Edits to an 81-residue minibinder against a Vibrionaceae RiboL-PSP-HEPN domain protein

The target is a RiboL-PSP-HEPN domain-containing protein from Vibrionaceae; the sequence may be one domain of it.

Target sequence: MKLIHINPNVKYNESFLEDTYRMATYTSLNLGGKTELFILKMHLCIEEMFEKIIKKSFPYPNSILKSELSFSQKHGIIKAILYRDDIALMFRDIDLLNKIRNELAHNLESQKYAQRLAELDTNLEISSGFELTPESLNLLQKRYQCLYGSLLDIYSQI

Starting binder sequence: MSKEELYNSPEYKKALSIIAEMAKALAEALEKGEIDEDEVKEYLKGYIALLRQAGLDDEQIKEFLLEKANVTEEQFEELTS

Every verdict on binding below rests on a computed estimate of the interface, and the structures are modelled too; nothing here was measured.

1. The first design carried one edit, Y to I at position 43. Y43 sits on the binder's third helix, where its ring lay against the target's K142 and C146. The likely effect of Y to I at position 43 was that binding got much weaker, so the starting design remained the best design so far. The model no longer placed the binder with any confidence, so there are no new contacts to read. Isoleucine is smaller and has no aromatic ring or hydroxyl, and losing that cover over K142 and C146 may be the reason.

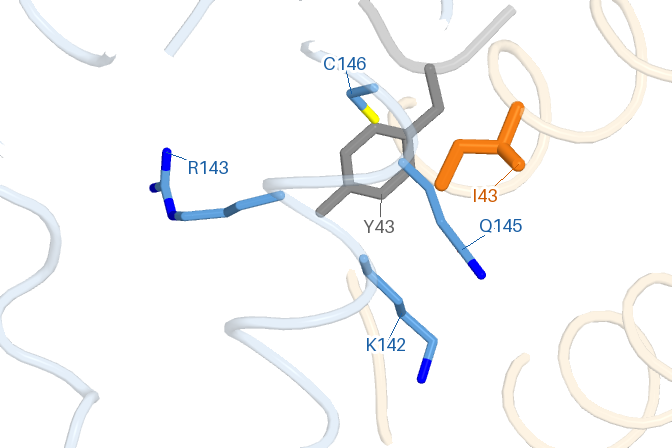
Close-up of Y to I at position 43, with the old side chain in gray, the new one in orange and the target's K142, R143, Q145 and C146 in blue. Throughout, dashed lines are the polar contacts of just the one model drawn; some don't hold up in repeat predictions, and the text doesn't count them.

2. The next design combined N to Y at position 8, I to D at position 18 and D to R at position 57. In the binder, N8 on helix 1 only grazed the target's L3, I18 on helix 2 lay against the target's T20 and Y21, and D57, in a loop, hydrogen-bonded to the target's N7. With these three edits, the binder likely ranked far below the best design so far, which stayed as it was. No reliable pose came back. Putting a charged aspartate where I18 had made greasy contact is a plausible cause, but the edits came together and the blame can't be divided.

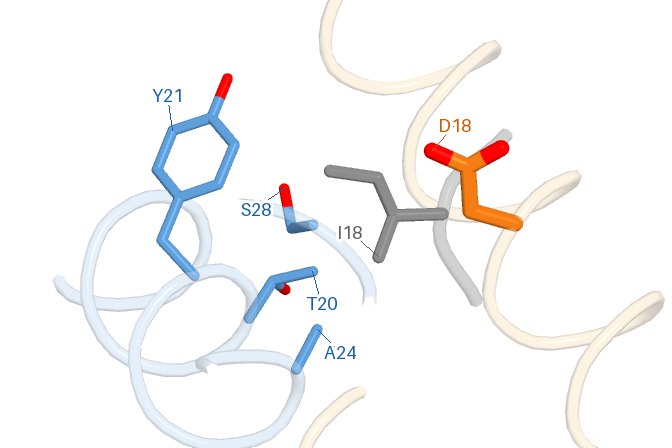
Close-up of I to D at position 18, laid onto the earlier design's pose, with the target's T20, Y21, A24 and S28.

3. This design changed I to Y at position 19, A to M at position 25 and D to E at position 57. I19 on helix 2 packed against the target's F16 and T20, A25 further along that helix had only marginal contact with the target's K142, and D57 again held the target's N7. For binding to the target, the trio was predicted to be strongly harmful, and the best design so far did not change. The pose was lost. All three new side chains are larger than the old ones, so crowding is a fair guess, though not one that can be pinned to a single position.

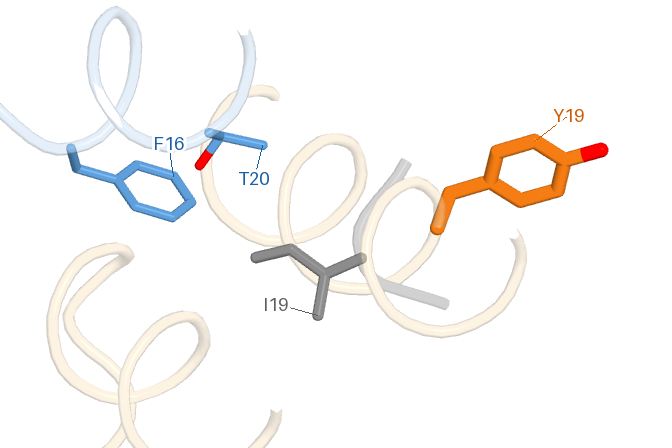
Close-up of I to Y at position 19, laid onto the earlier design's pose, with the target's F16 and T20.

4. Here the edits were N to F at position 8, L to M at position 56 and Q to T at position 60. N8 was at the fringe near the target's L3, L56 in the loop came only lightly against the target's I6 and V10, and the side chain of Q60 on helix 4 hydrogen-bonded to the backbone of the target's H5. The predicted effect of N8F, L56M and Q60T in the binder: binding to the target weakens greatly. The best design so far was kept. The interface could not be modelled with confidence. Threonine is shorter than glutamine and may not reach H5, but the other two edits could have contributed.

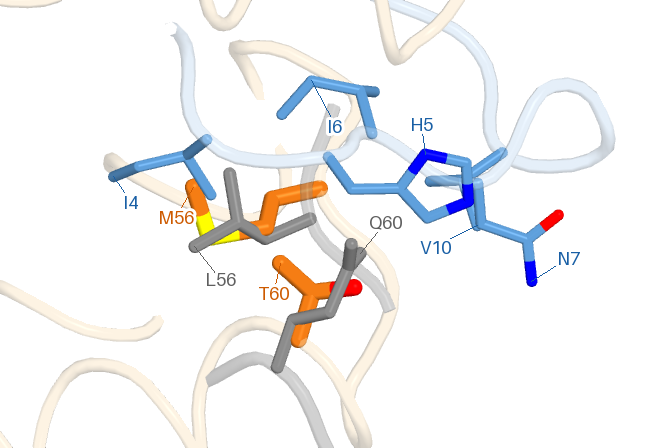
Close-up of Q to T at position 60 and L to M at position 56, laid onto the earlier design's pose, with the target's I4, H5, I6, N7 and V10.

5. This design brought together L to I at position 6, N to A at position 8 and L to M at position 50. The binder's L6, on helix 1, rested on the target's Y12; N8 was peripheral; and L50, on helix 3, was well buried among the target's D19, T20, M23 and L152. Following these edits, predicted binding to the target was greatly reduced, and the best design so far stood. Again there was no trustworthy pose. L50 had the most contact to lose, and methionine's longer, more flexible chain may fill that pocket less well, but the combination leaves this open.

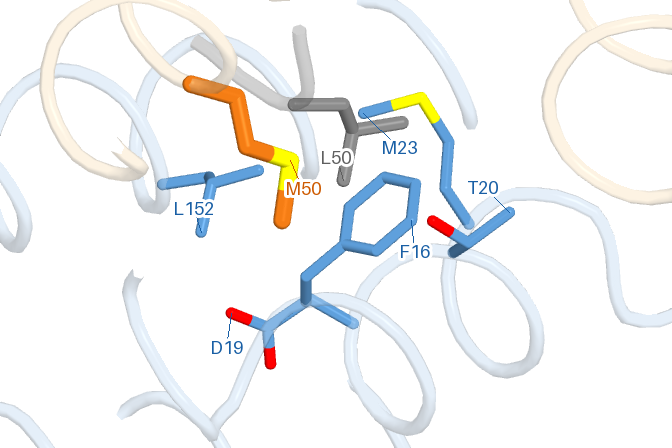
Close-up of L to M at position 50, laid onto the earlier design's pose, with the target's F16, D19, T20, M23 and L152.

6. The edits were K to L at position 3, M to P at position 22 and Q to E at position 60. K3 near the start of helix 1 had slight contact with the target's P8 and V10, M22 on helix 2 sat against the target's M23 and A24, and Q60 held the backbone of H5. For the binder in complex with the target, this triple variant was predicted to be a strongly affinity-reducing change, so it was not carried forward. No dependable pose emerged. Proline commonly disrupts a helix, which makes M22P the likeliest culprit, without proof from a separate test.

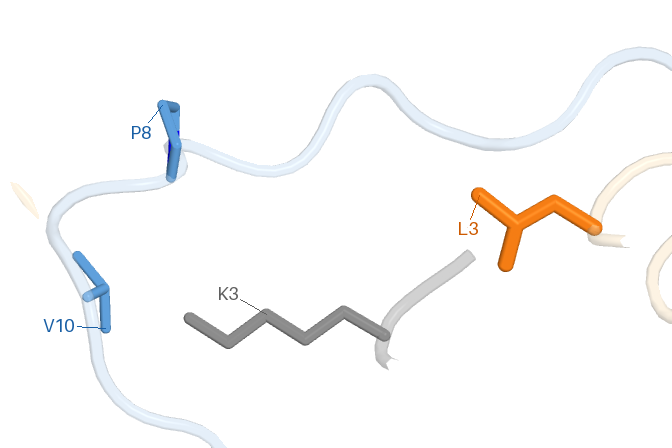
Close-up of K to L at position 3, laid onto the earlier design's pose, with the target's P8 and V10.

7. A single edit followed, A to E at position 15. A15 is a small residue on helix 2, tucked against the target's F16 and T20. The likely effect of A to E at position 15 was that binding got much weaker, and the best design so far was unchanged. The modelled complex lost its definition. Glutamate is both larger than alanine and charged, a poor match for an aromatic neighbor at close quarters.

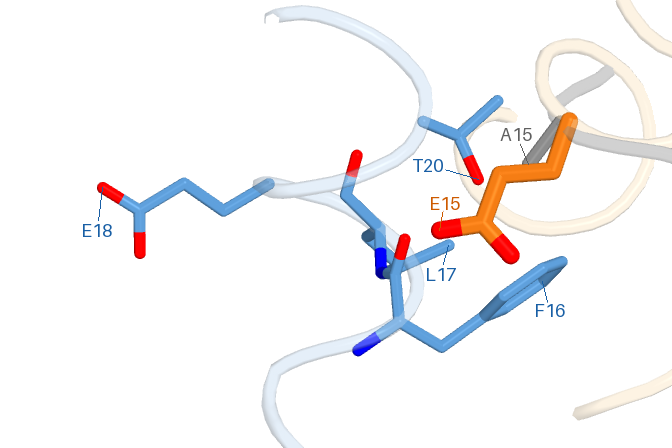
Close-up of A to E at position 15, laid onto the earlier design's pose, with the target's F16, L17, E18 and T20.

8. The next edit was M to V at position 22, where the methionine on helix 2 covered the target's M23 and A24. With M to V at position 22, the binder likely ranked far below the best design so far, which was retained. The variant had no confident placement on the target. Valine is shorter, and it probably can't cover the same surface.

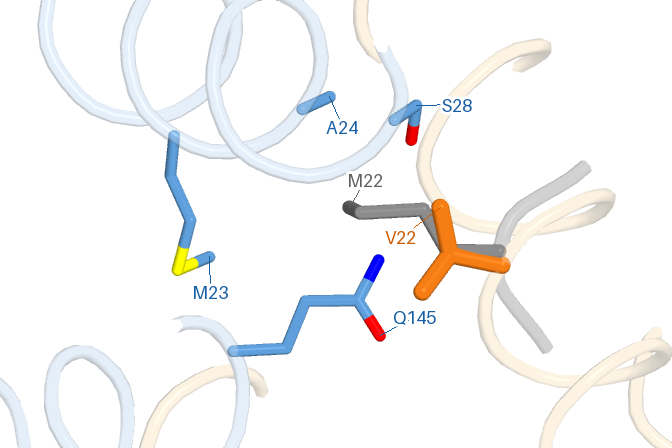
Close-up of M to V at position 22, with the target's M23, A24, S28 and Q145.

9. This design tested L to A at position 50, the helix 3 leucine surrounded by the target's D19, T20, M23 and L152. For binding to the target, L to A at position 50 was predicted to be strongly harmful, and the best design so far remained. The pose became unreliable. Alanine removes most of the greasy side chain, which likely leaves a hole where leucine had been.

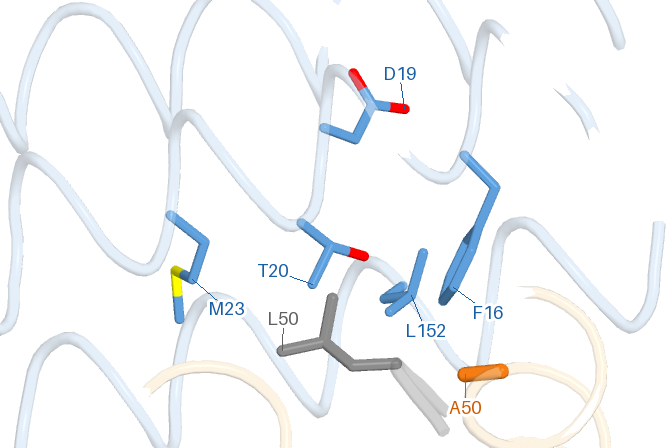
Close-up of L to A at position 50, with the target's F16, D19, T20, M23 and L152.

10. The edit was E to M at position 42, on helix 3, where the glutamate lay against the target's C146. The predicted effect of E to M at position 42 in the binder: binding to the target strengthens, by a clear margin. This became the best design so far. M42 still met C146, while the binder's M22 and Y43 both picked up contact with the target's Q145 and the binder's E11 let go of the target's L17. An uncharged methionine probably suits the cysteine better than a charged glutamate.

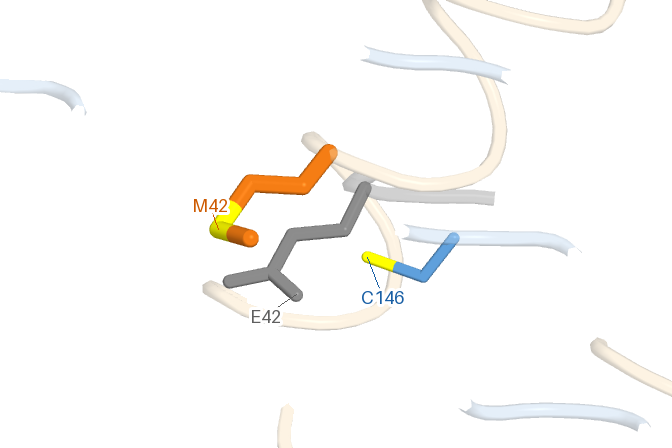
Close-up of E to M at position 42, with the target's C146.

11. On that background came M to F at position 22. M22 now touched the target's M23, A24 and Q145. Following M to F at position 22, predicted binding to the target was reduced, plainly though not drastically, and the M42 design stayed the best so far. F22 kept A24 and Q145 but lost M23. The rigid ring may simply fit less well than the flexible methionine.

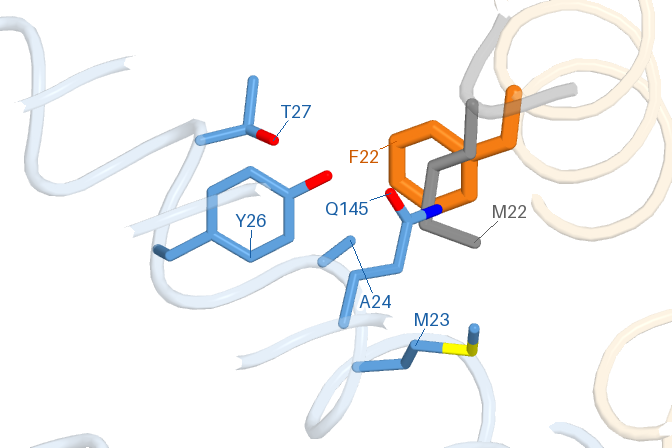
Close-up of M to F at position 22, with the target's M23, A24, Y26, T27 and Q145.

12. Next was I to V at position 35, in a loop of the binder, where the isoleucine had no lasting contact with the target. For the binder in complex with the target, the I to V variant at position 35 was predicted to be a roughly affinity-neutral change, and it was not carried forward. V35 made no lasting contact either, which fits the small effect of trimming a side chain there.

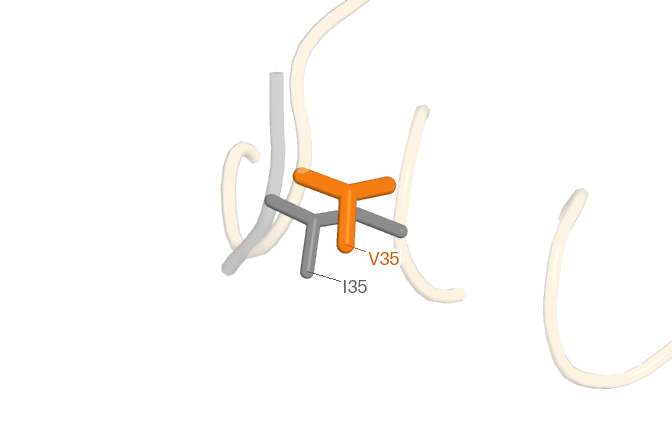
Close-up of I to V at position 35, with no target residue close enough to be drawn.

13. Three edits were made together: K to D at position 3, Q to R at position 53 and K to N at position 68. K3 had no stable contact by this stage, and K68 on helix 4 only brushed the target's M1. Q53, on helix 3, packed on the target's N13 and F16, hydrogen-bonded to D19, and shared a backbone-to-backbone hydrogen bond with N13. The likely effect of the three edits was that binding got stronger, by a clear margin, and this became the best design so far. R53 kept the backbone bond, formed a salt bridge with D19, added hydrogen bonds to N13, S15 and S156, and reached L152. D3 settled on the target's I6, and N68 touched nothing steadily. The positive arginine facing the negative D19 is the most obvious source of the gain, but the edits were not separated.

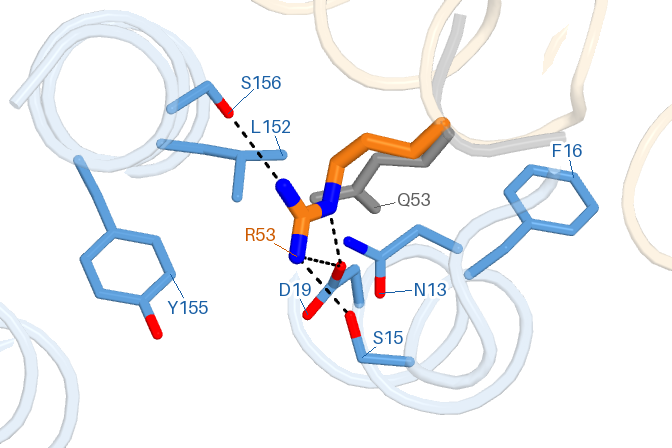
Close-up of Q to R at position 53, with the target's N13, S15, F16, D19, L152, Y155 and S156.

14. This design combined I to M at position 18, M to E at position 42 and A to G at position 54. I18 lay on the target's T20 and Y21, M42 on C146, and A54, on helix 3, on F16. With these edits, the binder likely ranked far below the best design so far, which was kept. The pose dissolved. Returning a charge to position 42 and putting a helix-loosening glycine at 54 could both hurt, and the design can't say which mattered more.

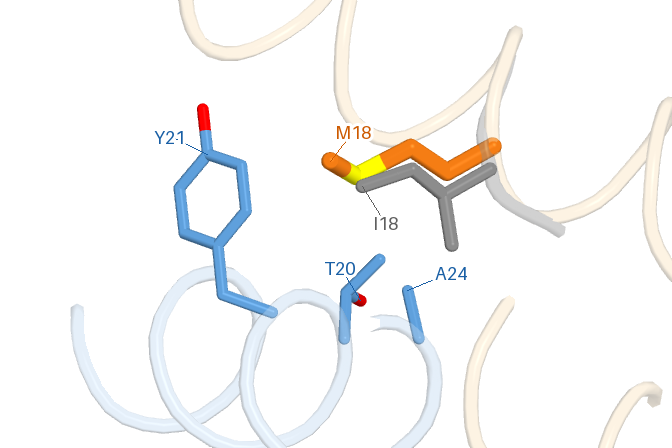
Close-up of I to M at position 18, with the target's T20, Y21 and A24.

15. Y to I at position 43 was tried again, now beside M42, D3, R53 and N68. As before, Y43 was against the target's K142 and C146. For binding to the target, Y to I at position 43 was this time predicted to be clearly beneficial, and the result became the best design so far. I43 touched K142, Q145 and C146, and the binder's L16 gained the target's F16. In exchange, M22 lost M23, A49 lost D153 and R53 lost L152. The same edit had failed in the starting design, so its value appears to depend on its surroundings; the contacts don't show which earlier edit made the difference.

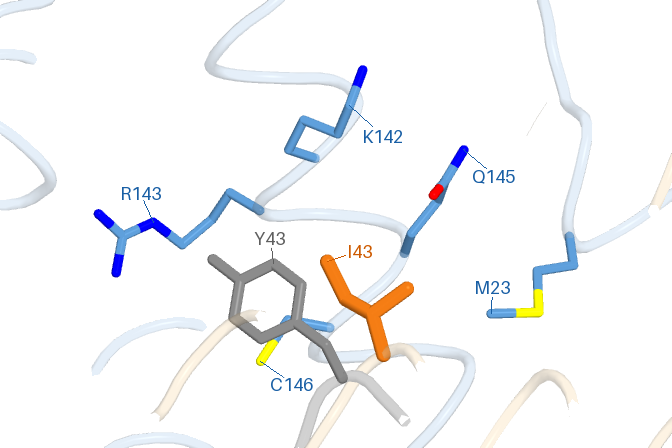
Close-up of Y to I at position 43, with the target's M23, K142, R143, Q145 and C146.

16. The edit was L to I at position 6, on helix 1, where the leucine rested on the target's Y12. The predicted effect of L to I at position 6 in the binder: binding to the target stays about as it was. The best design so far was not replaced. I6 still covered Y12, and the binder's Y7 joined it there, while the binder's E63 lost its salt bridge with the target's K2. Two greasy side chains of equal size are probably interchangeable here.

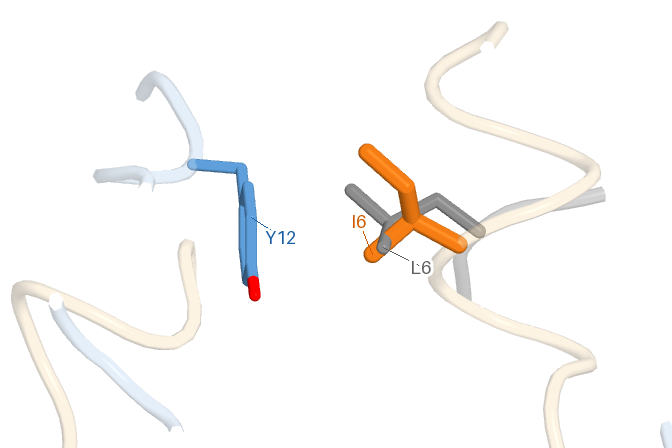
Close-up of L to I at position 6, with the target's Y12.

17. Next came A to S at position 25, on helix 2, where the alanine was only at the margin of the target's K142. Following A to S at position 25, predicted binding to the target was essentially unaltered, and the edit was not carried forward. S25 did form a hydrogen bond to K142, but one polar contact at the edge apparently added little.

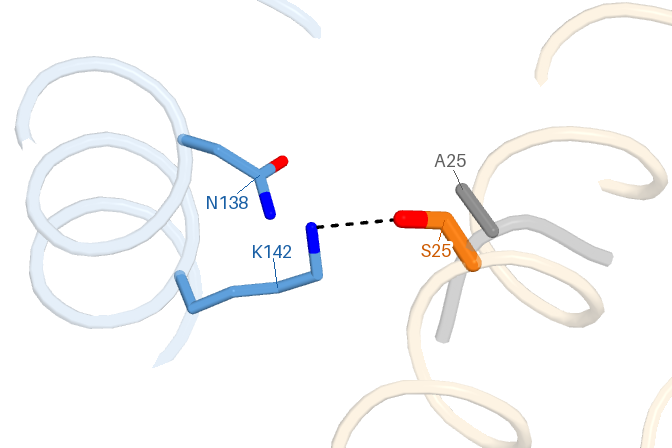
Close-up of A to S at position 25, with the target's N138 and K142.

18. This design changed I to F at position 18, the helix 2 residue lying on the target's T20 and Y21. For the binder in complex with the target, the I to F variant at position 18 was predicted to be a strongly affinity-reducing change, and the best design so far held. F18 kept Y21 and met A24 but gave up T20. The bulkier ring may be hard to accommodate, though the contacts alone don't account for so large a drop.

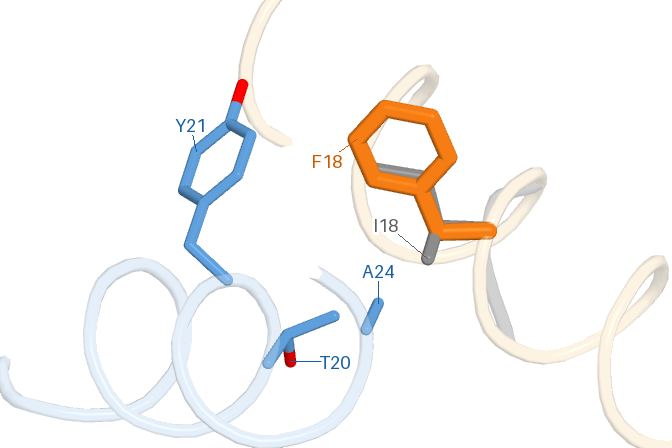
Close-up of I to F at position 18, with the target's T20, Y21 and A24.

19. The edit was A to V at position 15, where the alanine sat close to the target's F16 and T20. The likely effect of A to V at position 15 was that binding got much weaker, so the best design so far was unchanged. The binder could no longer be placed reliably. Valine is greasy like alanine but larger, which suggests that space is tight here.

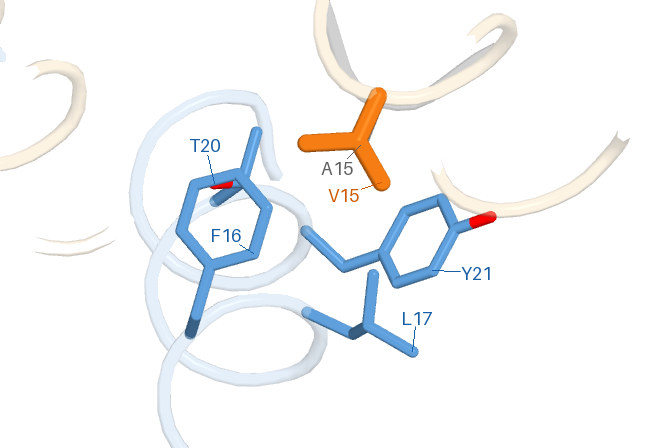
Close-up of A to V at position 15, with the target's F16, L17, T20 and Y21.

The overall best was therefore the design from paragraph 15, carrying K3D, E42M, Y43I, Q53R and K68N, and predicted to bind far better than the start.

Final binder sequence: MSDEELYNSPEYKKALSIIAEMAKALAEALEKGEIDEDEVKMILKGYIALLRRAGLDDEQIKEFLLENANVTEEQFEELTS

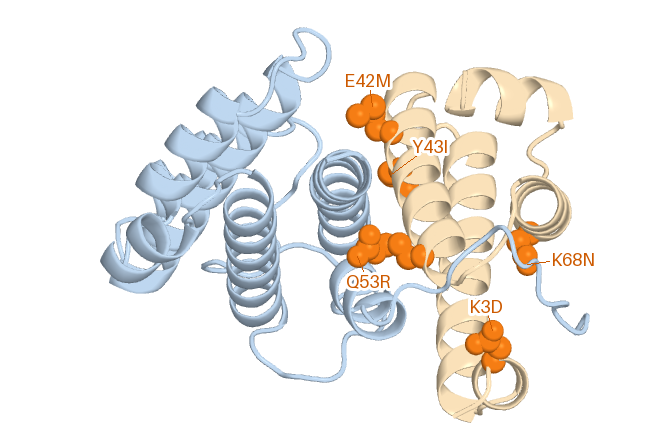
The whole final complex, with the target in pale blue, the binder in pale orange and the side chains that differ from the start as orange spheres.

For this target, the predictions favor a binder whose second and third helices present a snug, mostly greasy face to F16, T20, M23 and L152. Position 15 wants a small side chain: both glutamate and valine failed there on their own. Position 50 wants leucine; alanine failed alone, and methionine failed in company. Position 18 favors isoleucine, since phenylalanine failed alone, and aspartate and methionine failed in combinations. Position 22 favors a flexible methionine over valine or phenylalanine.

Near C146, an uncharged, greasy residue at position 42 is favored over glutamate. Isoleucine at 43 is favored too, but only in the later background. At position 53, arginine suits the acidic D19 and the polar N13, S15 and S156, although its benefit was never isolated and it lies close to the target's positively charged K52. At the rim, D57 and Q60 hydrogen-bond to N7 and the backbone of H5; every design that altered them did badly, but always alongside other edits, so keeping them is the cautious choice. Position 6 needs a greasy side chain over the target's Y12, and leucine or isoleucine seems to serve. What to avoid is extra bulk at position 15, charge against the greasy patches, and proline within helix 2.